# Side-chain changes in a minibinder against a Bacillaceae DUF4176 protein

The surface covered by this minibinder combined an exposed strand at the target's N-terminus with a tyrosine-rich strand and loop further along the chain. The target was a DUF4176 domain-containing protein from Bacillaceae.

Target sequence: MLLKKNYLPVGSVVGLYNDSRRLLVIGRQMFSETNHVIRDYAAVDYPNGFTDPKEQLVLFNKQDIEVVYHYGYVDQKELQLDELLTEAEAGKKENKEQ

Starting binder, 91 residues: GEHEQFVLNKKDGFFYFAQHKDKNGKYQNAQFQIYDKEGNVTERKKVNPDYADEFAKEILKVIEEGEDTLTDEELVEELEKVIEKFKEHLQ

A model of the two together, with the target as the first chain:
Amino acid sequence: MLLKKNYLPVGSVVGLYNDSRRLLVIGRQMFSETNHVIRDYAAVDYPNGFTDPKEQLVLFNKQDIEVVYHYGYVDQKELQLDELLTEAEAGKKENKEQ
Amino acid sequence: GEHEQFVLNKKDGFFYFAQHKDKNGKYQNAQFQIYDKEGNVTERKKVNPDYADEFAKEILKVIEEGEDTLTDEELVEELEKVIEKFKEHLQ
């Protein structure tokens, strides 16, 4: 059975447009309290990771990604989570269209 | 750019294909991974950037033409042929 995977796995390292940083993806569908929206990805600086628990995450969307330097680990657990994330995304679109 | 990720079940595990298309429609990178039944990576290859566009488009063509007309085993065989064709360009 063929499945289309929607999100990059955690552990991926990406670069954003107009940004020289390399970012380590640690989360998906993250709520931004500052902007009151859900962003596709949450990341920290690569290779540092978290060095201060009070440090703010870098939040961005799929279209902000210029390059993927590394794709993270993908196993059946990651595929199952991607399906749940995809369902959550589709459910929001259905609610808006009523 | 656009990031495309496909997962295809095979007899003893699954394939994972990942490829990135820039805003001009050209694929800048492509790679694949093979997993066993337990989810362990047994092979991980990137395509030489000079061949990434050709590889990614052949993978996509196989998927688009075969997903509704081929069995999973037939689709795996066709994807394995693409991988074999590009074997000298894998890293």
């Amino acid at each position: 059975m063929l499945l289309k995977k929607n999100y990059l796995p955690v552990g991926s390292v990406v670069g954003l447009y107009n940004d020289s940083r390399r970012l380590l993806v640690i989360g998906r569908q993250m709520f931004s309290e500052t902007n009151h929206v859900i962003r596709d990805y949450a990341a920290v600086d690569y290779p540092n990771g978290f060095t201060d628990p009070k440090e703010q995450l870098v939040l961005f969307n799929k279209q902000d990604i210029e390059v993927v330097y590394h794709y993270g680990y993908v196993d059946q657990k990651e595929l199952q989570l991607d399906e749940l994330l995809t369902e959550a995304e589709a459910g929001k679109k259905e609610n808006k269209e009523q | 750019g656009e990031h495309e990720q496909f997962v295809l079940n095979k007899k003893d595990g699954f394939f994972y294909f990942a490829q990135h298309k820039d805003k001009n429609g050209k694929y800048q990178n492509a790679q694949f991974q093979i997993y066993d039944k337990e989810g362990n990576v047994t092979e991980r290859k990137k395509v030489n950037p000079d061949y990434a566009d050709e590889f990614a488009k052949e993978i996509l063509k196989v998927i688009e033409e075969g997903e509704d007309t081929l069995t999973d085993e037939e689709l795996v065989e066709e994807l394995e042929k693409v991988i074999e064709k590009f074997k000298e360009h894998l890293q």

The binder's first strand paired with the target backbone at Met1, Leu3 and Lys5, while its other strands lay over target Tyr71 to Gln76. All structures and outcomes here were computed, and none came from an experiment.

Each step altered the template, meaning the best design up to that point. Residues belong to the binder unless marked as the target's.

## Step 1: Phe7, Asn14 and Thr41

The first step put phenylalanine in place of Val7, asparagine in place of Phe14 and threonine in place of Val41. Val7 had paired with target Leu3 and touched target Leu79, Phe14 had met target Asp75 and Gln76, and Val41 target Tyr73.

Predicted binding was essentially unchanged. Phe7 kept the pairing and added packing on target Leu3, Asn14 only grazed target Gln76, and Thr41 hydrogen-bonded to target Tyr73. Gains and losses may have cancelled.

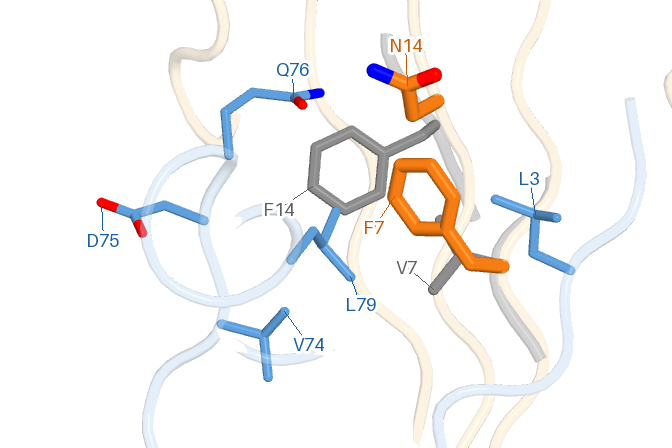
Phenylalanine in place of Val7 and asparagine in place of Phe14, with old side chains gray, new ones orange, and target residues including Leu3, Gln76 and Leu79 blue. The close-ups each come from a single predicted structure, whose polar contacts are dashed; the discussion ignores those that don't recur across predictions.

## Step 2: Glu5 and Tyr31

Glutamate went in place of Gln5, and tyrosine in place of Gln31, which had rested on target Tyr71. Gln5, in the first strand, had paired with target Lys5, touched target Leu8 and hydrogen-bonded to the backbone of target Tyr7.

Predicted binding was sharply reduced, and the binder could not be placed reliably. Glutamate lacks glutamine's side-chain hydrogen-bond donor, a possible cause, although the bulkier Tyr31 could also have interfered.

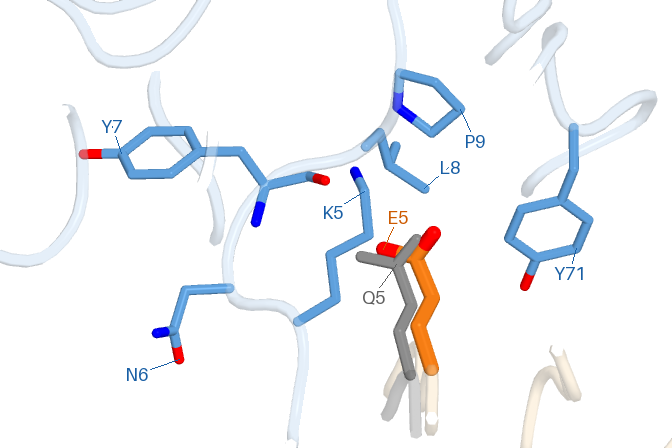
Glutamate in place of Gln5, with target Lys5, Tyr7 and Leu8.

## Step 3: Asp9, Ala44 and His67

This step tried aspartate in place of Asn9, alanine in place of Arg44 and histidine in place of Glu67. The originals had contacted the target's Met1 backbone, Tyr71 backbone and Leu2, respectively.

Predicted binding held level. Asp9 stayed paired with target Met1 and His67 lay against target Leu2. Ala44 lost contact while Lys46 gained a hydrogen bond to target His70, so the arginine's bond seemed replaceable.

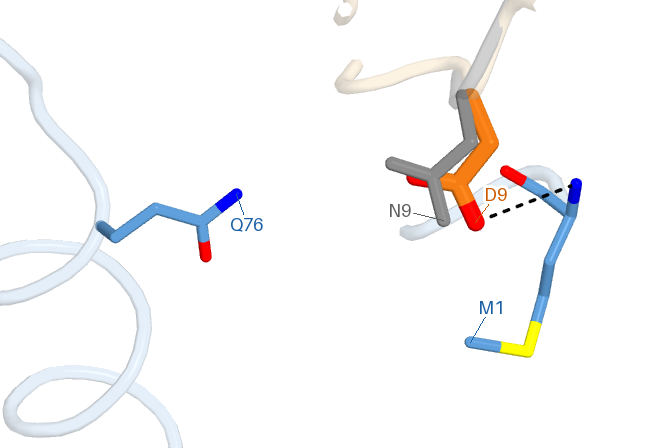
Aspartate in place of Asn9, with target Met1 and Gln76.

## Step 4: Trp14 and Pro41

Tryptophan in place of Phe14 came with proline in place of Val41, altering a second-strand contact with target Asp75 and Gln76 and a loop contact with target Tyr73.

The pair left predicted binding about the same. Trp14 reached target Gln76 and Leu79, and Pro41 still met target Tyr73, though Gly39 lost its hydrogen bond there. Both sites apparently had room for other nonpolar shapes.

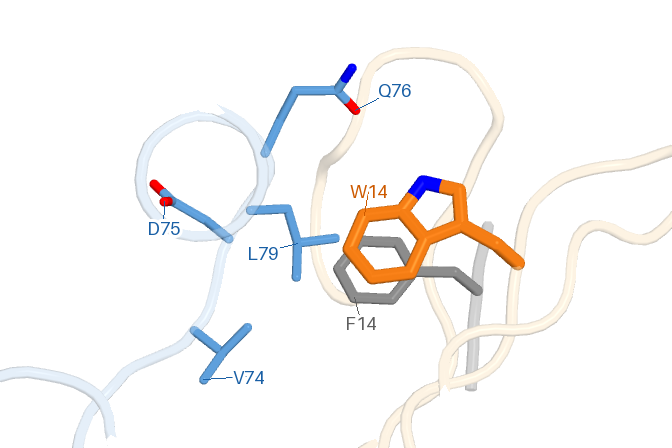
Tryptophan in place of Phe14, with target Asp75, Gln76 and Leu79.

## Step 5: Trp5, Lys35 and Leu72

The changes were tryptophan in place of Gln5, lysine in place of Tyr35 and leucine in place of Asp72. The old side chains had hydrogen-bonded to the target backbone at Tyr7, Val74 and Met1, respectively.

A large reduction in predicted binding followed, with no dependable model of the complex. Disturbing these bonds together may have cost too much.

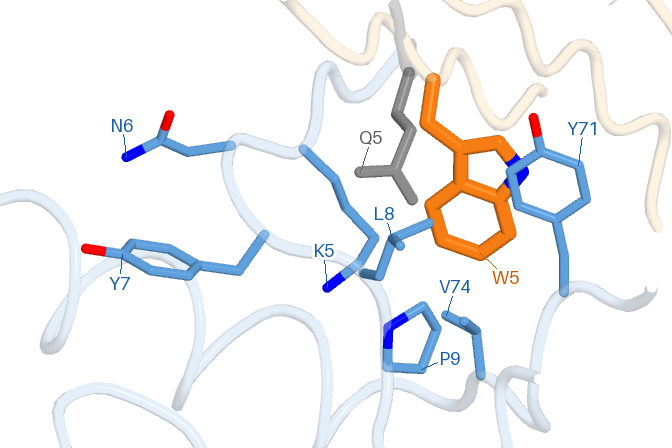
Tryptophan in place of Gln5, with target Lys5 through Pro9.

## Step 6: Phe8, Ile18 and Glu63

This design carried phenylalanine in place of Leu8, isoleucine in place of Ala18 and glutamate in place of Ile63. Leu8 and the helix residue Ile63 had both touched target Leu2, and Ala18 target Tyr71.

Predicted binding was greatly reduced, and the binder's position became uncertain. Crowding by larger side chains, or a charge beside target Leu2, could have been responsible.

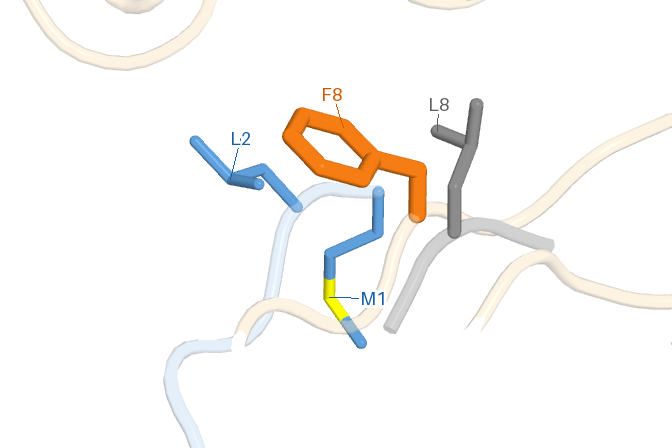
Phenylalanine in place of Leu8, with target Met1 and Leu2.

## Step 7: Leu7, His8 and Leu16

Leucine went in place of Val7, histidine in place of Leu8 and leucine in place of Tyr16. The outgoing side chains had lain against target Leu79, Leu2 and Val74, respectively.

These changes strongly reduced predicted binding. No trustworthy arrangement emerged, so a poor match between polar histidine and target Leu2 was only one possible explanation.

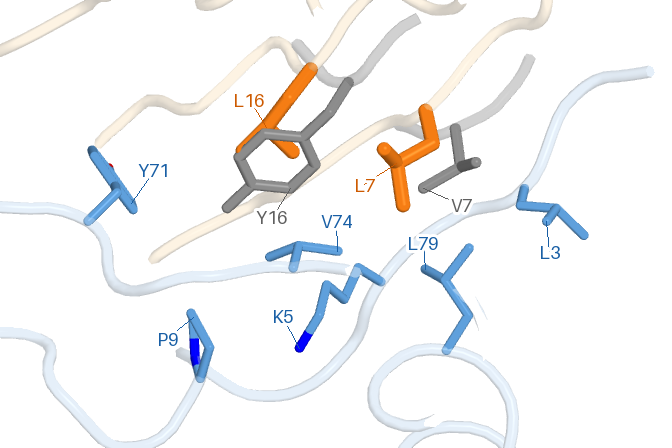
Leucine in place of both Val7 and Tyr16, with target Leu3, Val74 and Leu79.

## Step 8: Ala41 and Leu44

Alanine was tried in place of Val41, a neighbor of target Tyr73, with leucine in place of Arg44, which had bonded to the backbone of target Tyr71.

There was no clear change in predicted binding. Neither new residue kept a steady contact, and Lys46 again bonded to target His70. Both positions appeared peripheral.

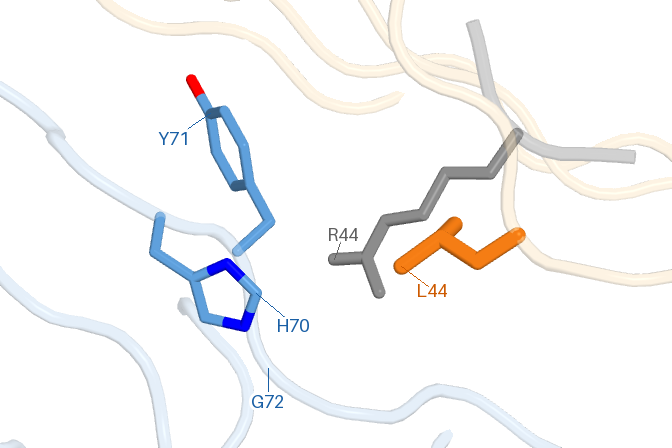
Leucine in place of Arg44, with target His70, Tyr71 and Gly72.

## Step 9: Trp3 and Leu9

The ends of the first strand received tryptophan in place of His3 and leucine in place of Asn9. His3 had sat against target Ile65 and Val68, and Asn9 had paired with target Met1.

Predicted binding was reduced, and the complex was too uncertain to assign contacts. The large indole may have fitted poorly, but its effect was not separated from the leucine's.

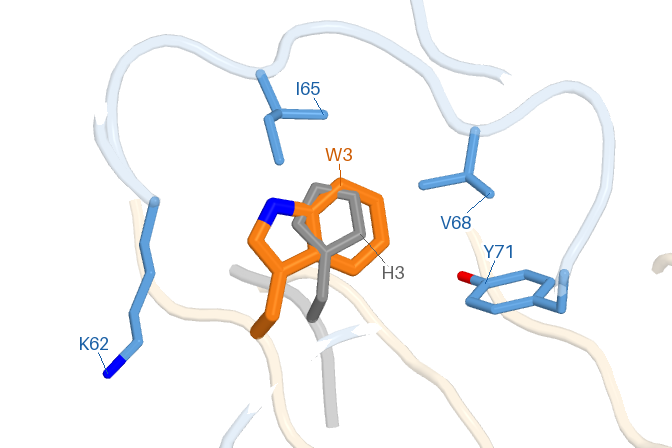
Tryptophan in place of His3, with target Ile65, Val68 and Tyr71.

## Step 10: Asn6 and Gly18

Asparagine in place of Phe6 accompanied glycine in place of Ala18. Phe6 had covered target Leu2 and Lys4, while Ala18 had met target Tyr71.

The result was reduced predicted binding, without a reliable placement. Both changes removed nonpolar surface and introduced residues less suited to strands, which may have loosened the sheet.

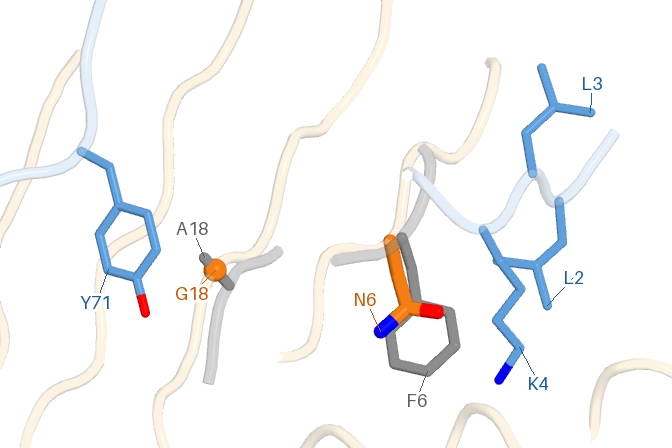
Asparagine in place of Phe6 and glycine in place of Ala18, with target Leu2, Lys4 and Tyr71.

## Step 11: Leu35 and Lys44

This step placed leucine in place of Tyr35 and lysine in place of Arg44, residues that had bonded to the target backbone at Val74 and Tyr71, respectively.

Predicted binding stayed much the same, so the starting design remained the template. Leu35 leaned on target Asp75, Lys44 made only faint contact, and Gly39 switched its hydrogen bond from target Tyr73 to target Gln76, perhaps compensating.

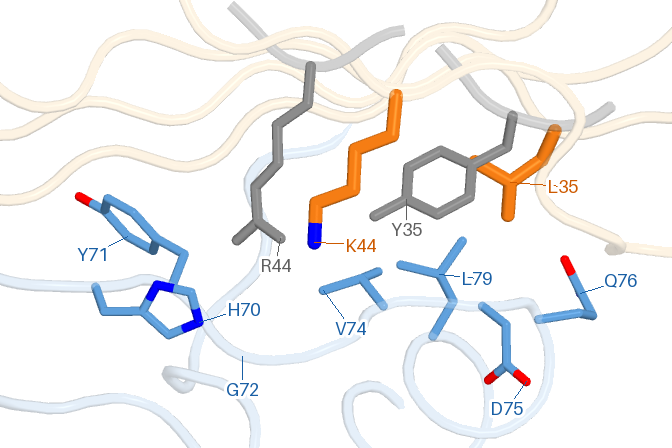
Leucine in place of Tyr35 and lysine in place of Arg44, with target Tyr71, Val74 and Asp75.

## Step 12: Val3, Lys28 and Tyr32

Valine went in place of His3, lysine in place of Gln28 and tyrosine in place of Phe32. Only His3 had made steady contact, with target Ile65 and Val68.

Predicted binding was greatly improved, and this design became the template. Val3 merely brushed target Leu8, Val68 and Tyr71, while Lys28 and Tyr32, in the third strand, stayed off the interface. Elsewhere, Gly1 paired with the backbone of target Ile65, Asn29 bonded to target Tyr71, and Glu67 formed a salt bridge with target Lys4. Small, strand-favoring valine may have let the binder settle closer, though no change was tested alone.

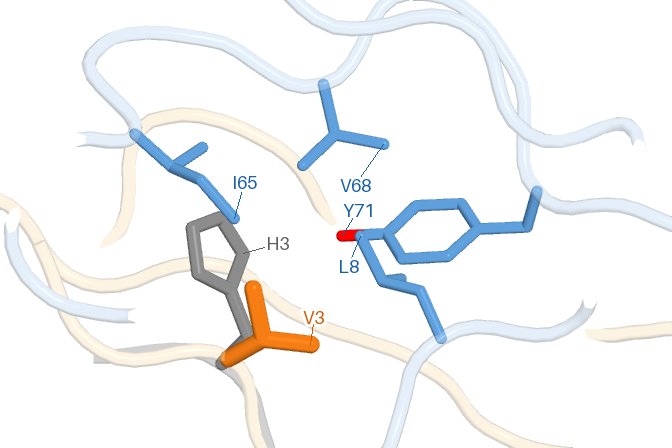
Valine in place of His3, with target Leu8, Ile65, Val68 and Tyr71.

## Step 13: Trp14 and Met19

The second strand took tryptophan in place of Phe14 and methionine in place of Gln19. In this template, Phe14 had rested on target Val74 and Gln19 had skimmed target Tyr71.

The pair improved predicted binding and was carried forward. Trp14 bonded to the backbone of target Val74 and lay against target Asp75, while Met19 remained marginal. Tyr16 gained packing on target Tyr71 and Gln33 a bond to target Gly72, although the Glu67 salt bridge disappeared. The indole NH, a donor phenylalanine lacks, plausibly helped. Trp14 had made no such bond in step 4, so any benefit probably depended on its surroundings.

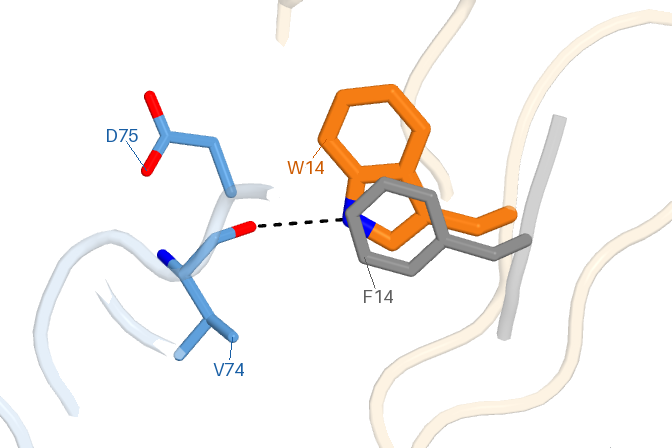
Tryptophan in place of Phe14, with target Val74 and Asp75.

## Step 14: Ile8, Ser18 and Met63

The changes were isoleucine in place of Leu8, serine in place of Ala18 and methionine in place of Ile63. Leu8 and, faintly, Ile63 had touched target Leu2, and Ala18 target Tyr71.

Predicted binding was reduced. Each position kept its partner, but Tyr16 lost its packing on target Tyr71 while Gln33 gained a bond there. The contacts did not clearly explain the loss.

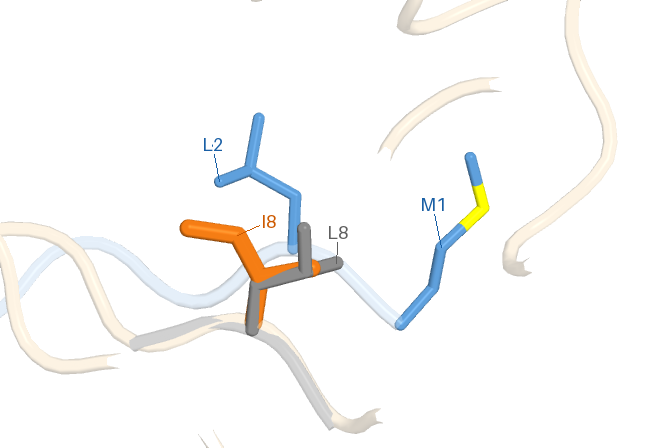
Isoleucine in place of Leu8, with target Met1 and Leu2.

## Step 15: Asp5, Tyr19 and Phe29

Aspartate went in place of Gln5, tyrosine in place of Met19 and phenylalanine in place of Asn29. Gln5 had engaged target Lys5, Tyr7 and Leu8, Met19 had grazed target Tyr71, and Asn29 had bonded to target Val68 and Tyr71.

Predicted binding was severely reduced, leaving no credible docked structure. Like the earlier replacements of Gln5, this suggested a need for its length and amide, though Asn29's amide was removed too.

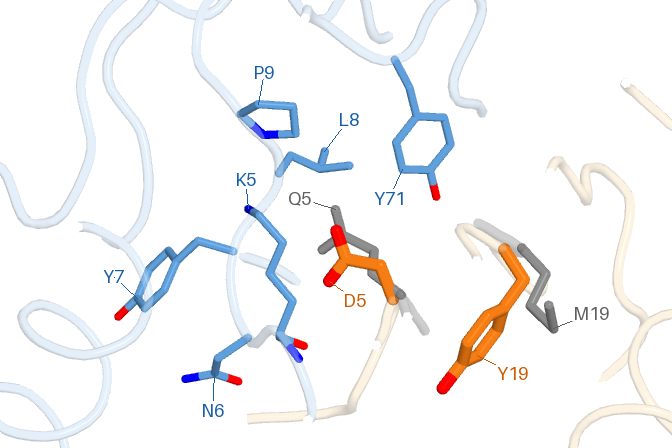
Aspartate in place of Gln5 and tyrosine in place of Met19, with target Lys5, Tyr7 and Tyr71.

## Step 16: Ile6 and Ile19

Isoleucine was put in place of both Phe6, which had lain along target Lys4, and Met19, which had scarcely reached target Tyr71.

This reduced predicted binding. Ile6 met target Leu2 instead, Ile19 stayed marginal, and Glu67 traded packing on target Leu2 for a salt bridge with target Lys4. The flat ring may have suited the lysine's aliphatic stem better.

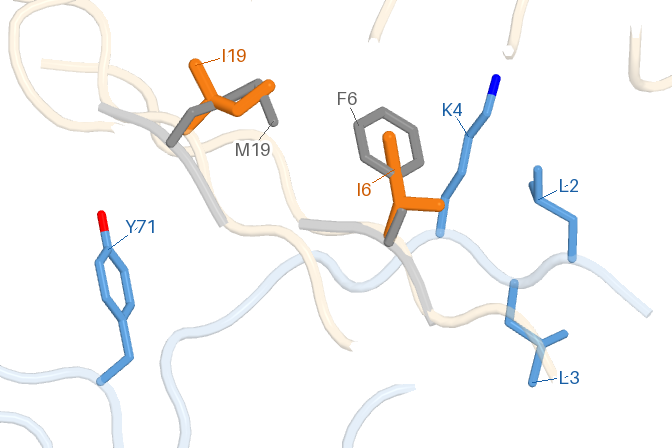
Isoleucine in place of Phe6 and Met19, with target Leu2, Lys4 and Tyr71.

## Step 17: Asn14, Phe29 and Val33

This step combined asparagine in place of Trp14, phenylalanine in place of Asn29 and valine in place of Gln33. The originals had bonded to the target backbone at Val74, Val68 and Gly72, respectively.

The reduction in predicted binding was large. All those bonds vanished, as did one from Lys46 to target Tyr69. Phe29 settled against target Val68 and Tyr71, but nonpolar contact apparently could not replace the polar network.

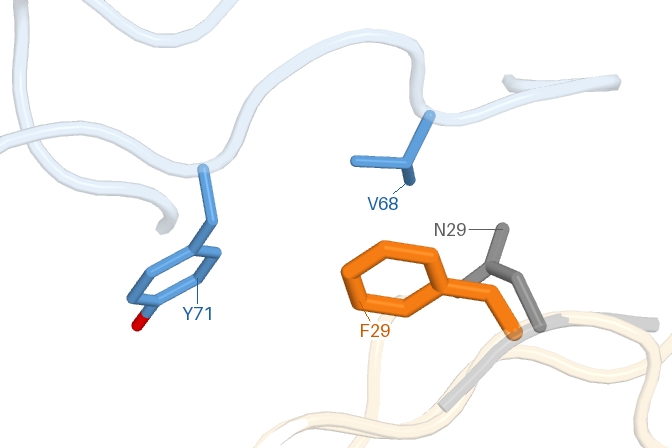
Phenylalanine in place of Asn29, with target Val68 and Tyr71.

## Step 18: Phe8 and Gly35

Phenylalanine in place of Leu8 came with glycine in place of Tyr35. Leu8 had touched target Leu2, while Tyr35 had covered target Tyr73 and Val74 and bonded to the latter's backbone.

Predicted binding was heavily reduced. Phe8 contacted target Met1 and Leu2, Gly35 held no steady contact, and Trp14 lost its bond to target Val74. Since leucine had been tolerated at position 35, the cause may have been losing that side chain entirely, added bulk at position 8, or both.

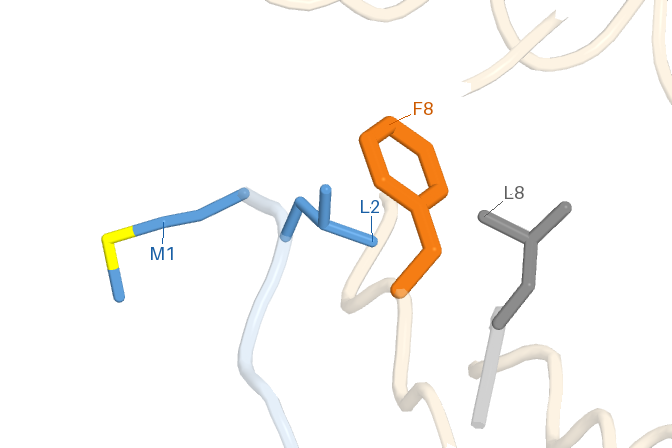
Phenylalanine in place of Leu8, with target Met1 and Leu2.

## The resulting design

The best design came from step 13, with predicted binding greatly improved over the start. It carried Val3, Trp14, Met19, Lys28 and Tyr32.

Final sequence: GEVEQFVLNKKDGWFYFAMHKDKNGKYKNAQYQIYDKEGNVTERKKVNPDYADEFAKEILKVIEEGEDTLTDEELVEELEKVIEKFKEHLQ

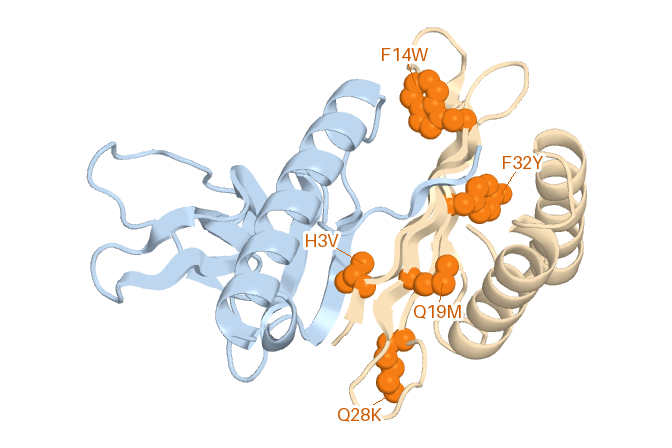
The whole final complex, target pale blue and binder pale orange, with side chains that differ from the start as orange spheres.

## What the predictions favored

The predictions favored a first strand paired with the target's N-terminal backbone through positions 5, 7 and 9, with compact valine at 3, glutamine at 5, phenylalanine at 6 and leucine at 8. Across the sheet, they favored small Ala18 against target Tyr71, aromatic Tyr16, a substantial side chain at 35, and hydrogen bonds to the target backbone from Trp14, Asn29 and Gln33. Positions 41 and 44 tolerated variety.

Choices to avoid, by the same predictions, were acidic or bulky residues at 5, tryptophan at 3, phenylalanine at 29, glycine within the sheet, and replacements of Phe6, Leu8, Ala18 or Ile63. Because changes always came in groups, each single-position preference remained an inference.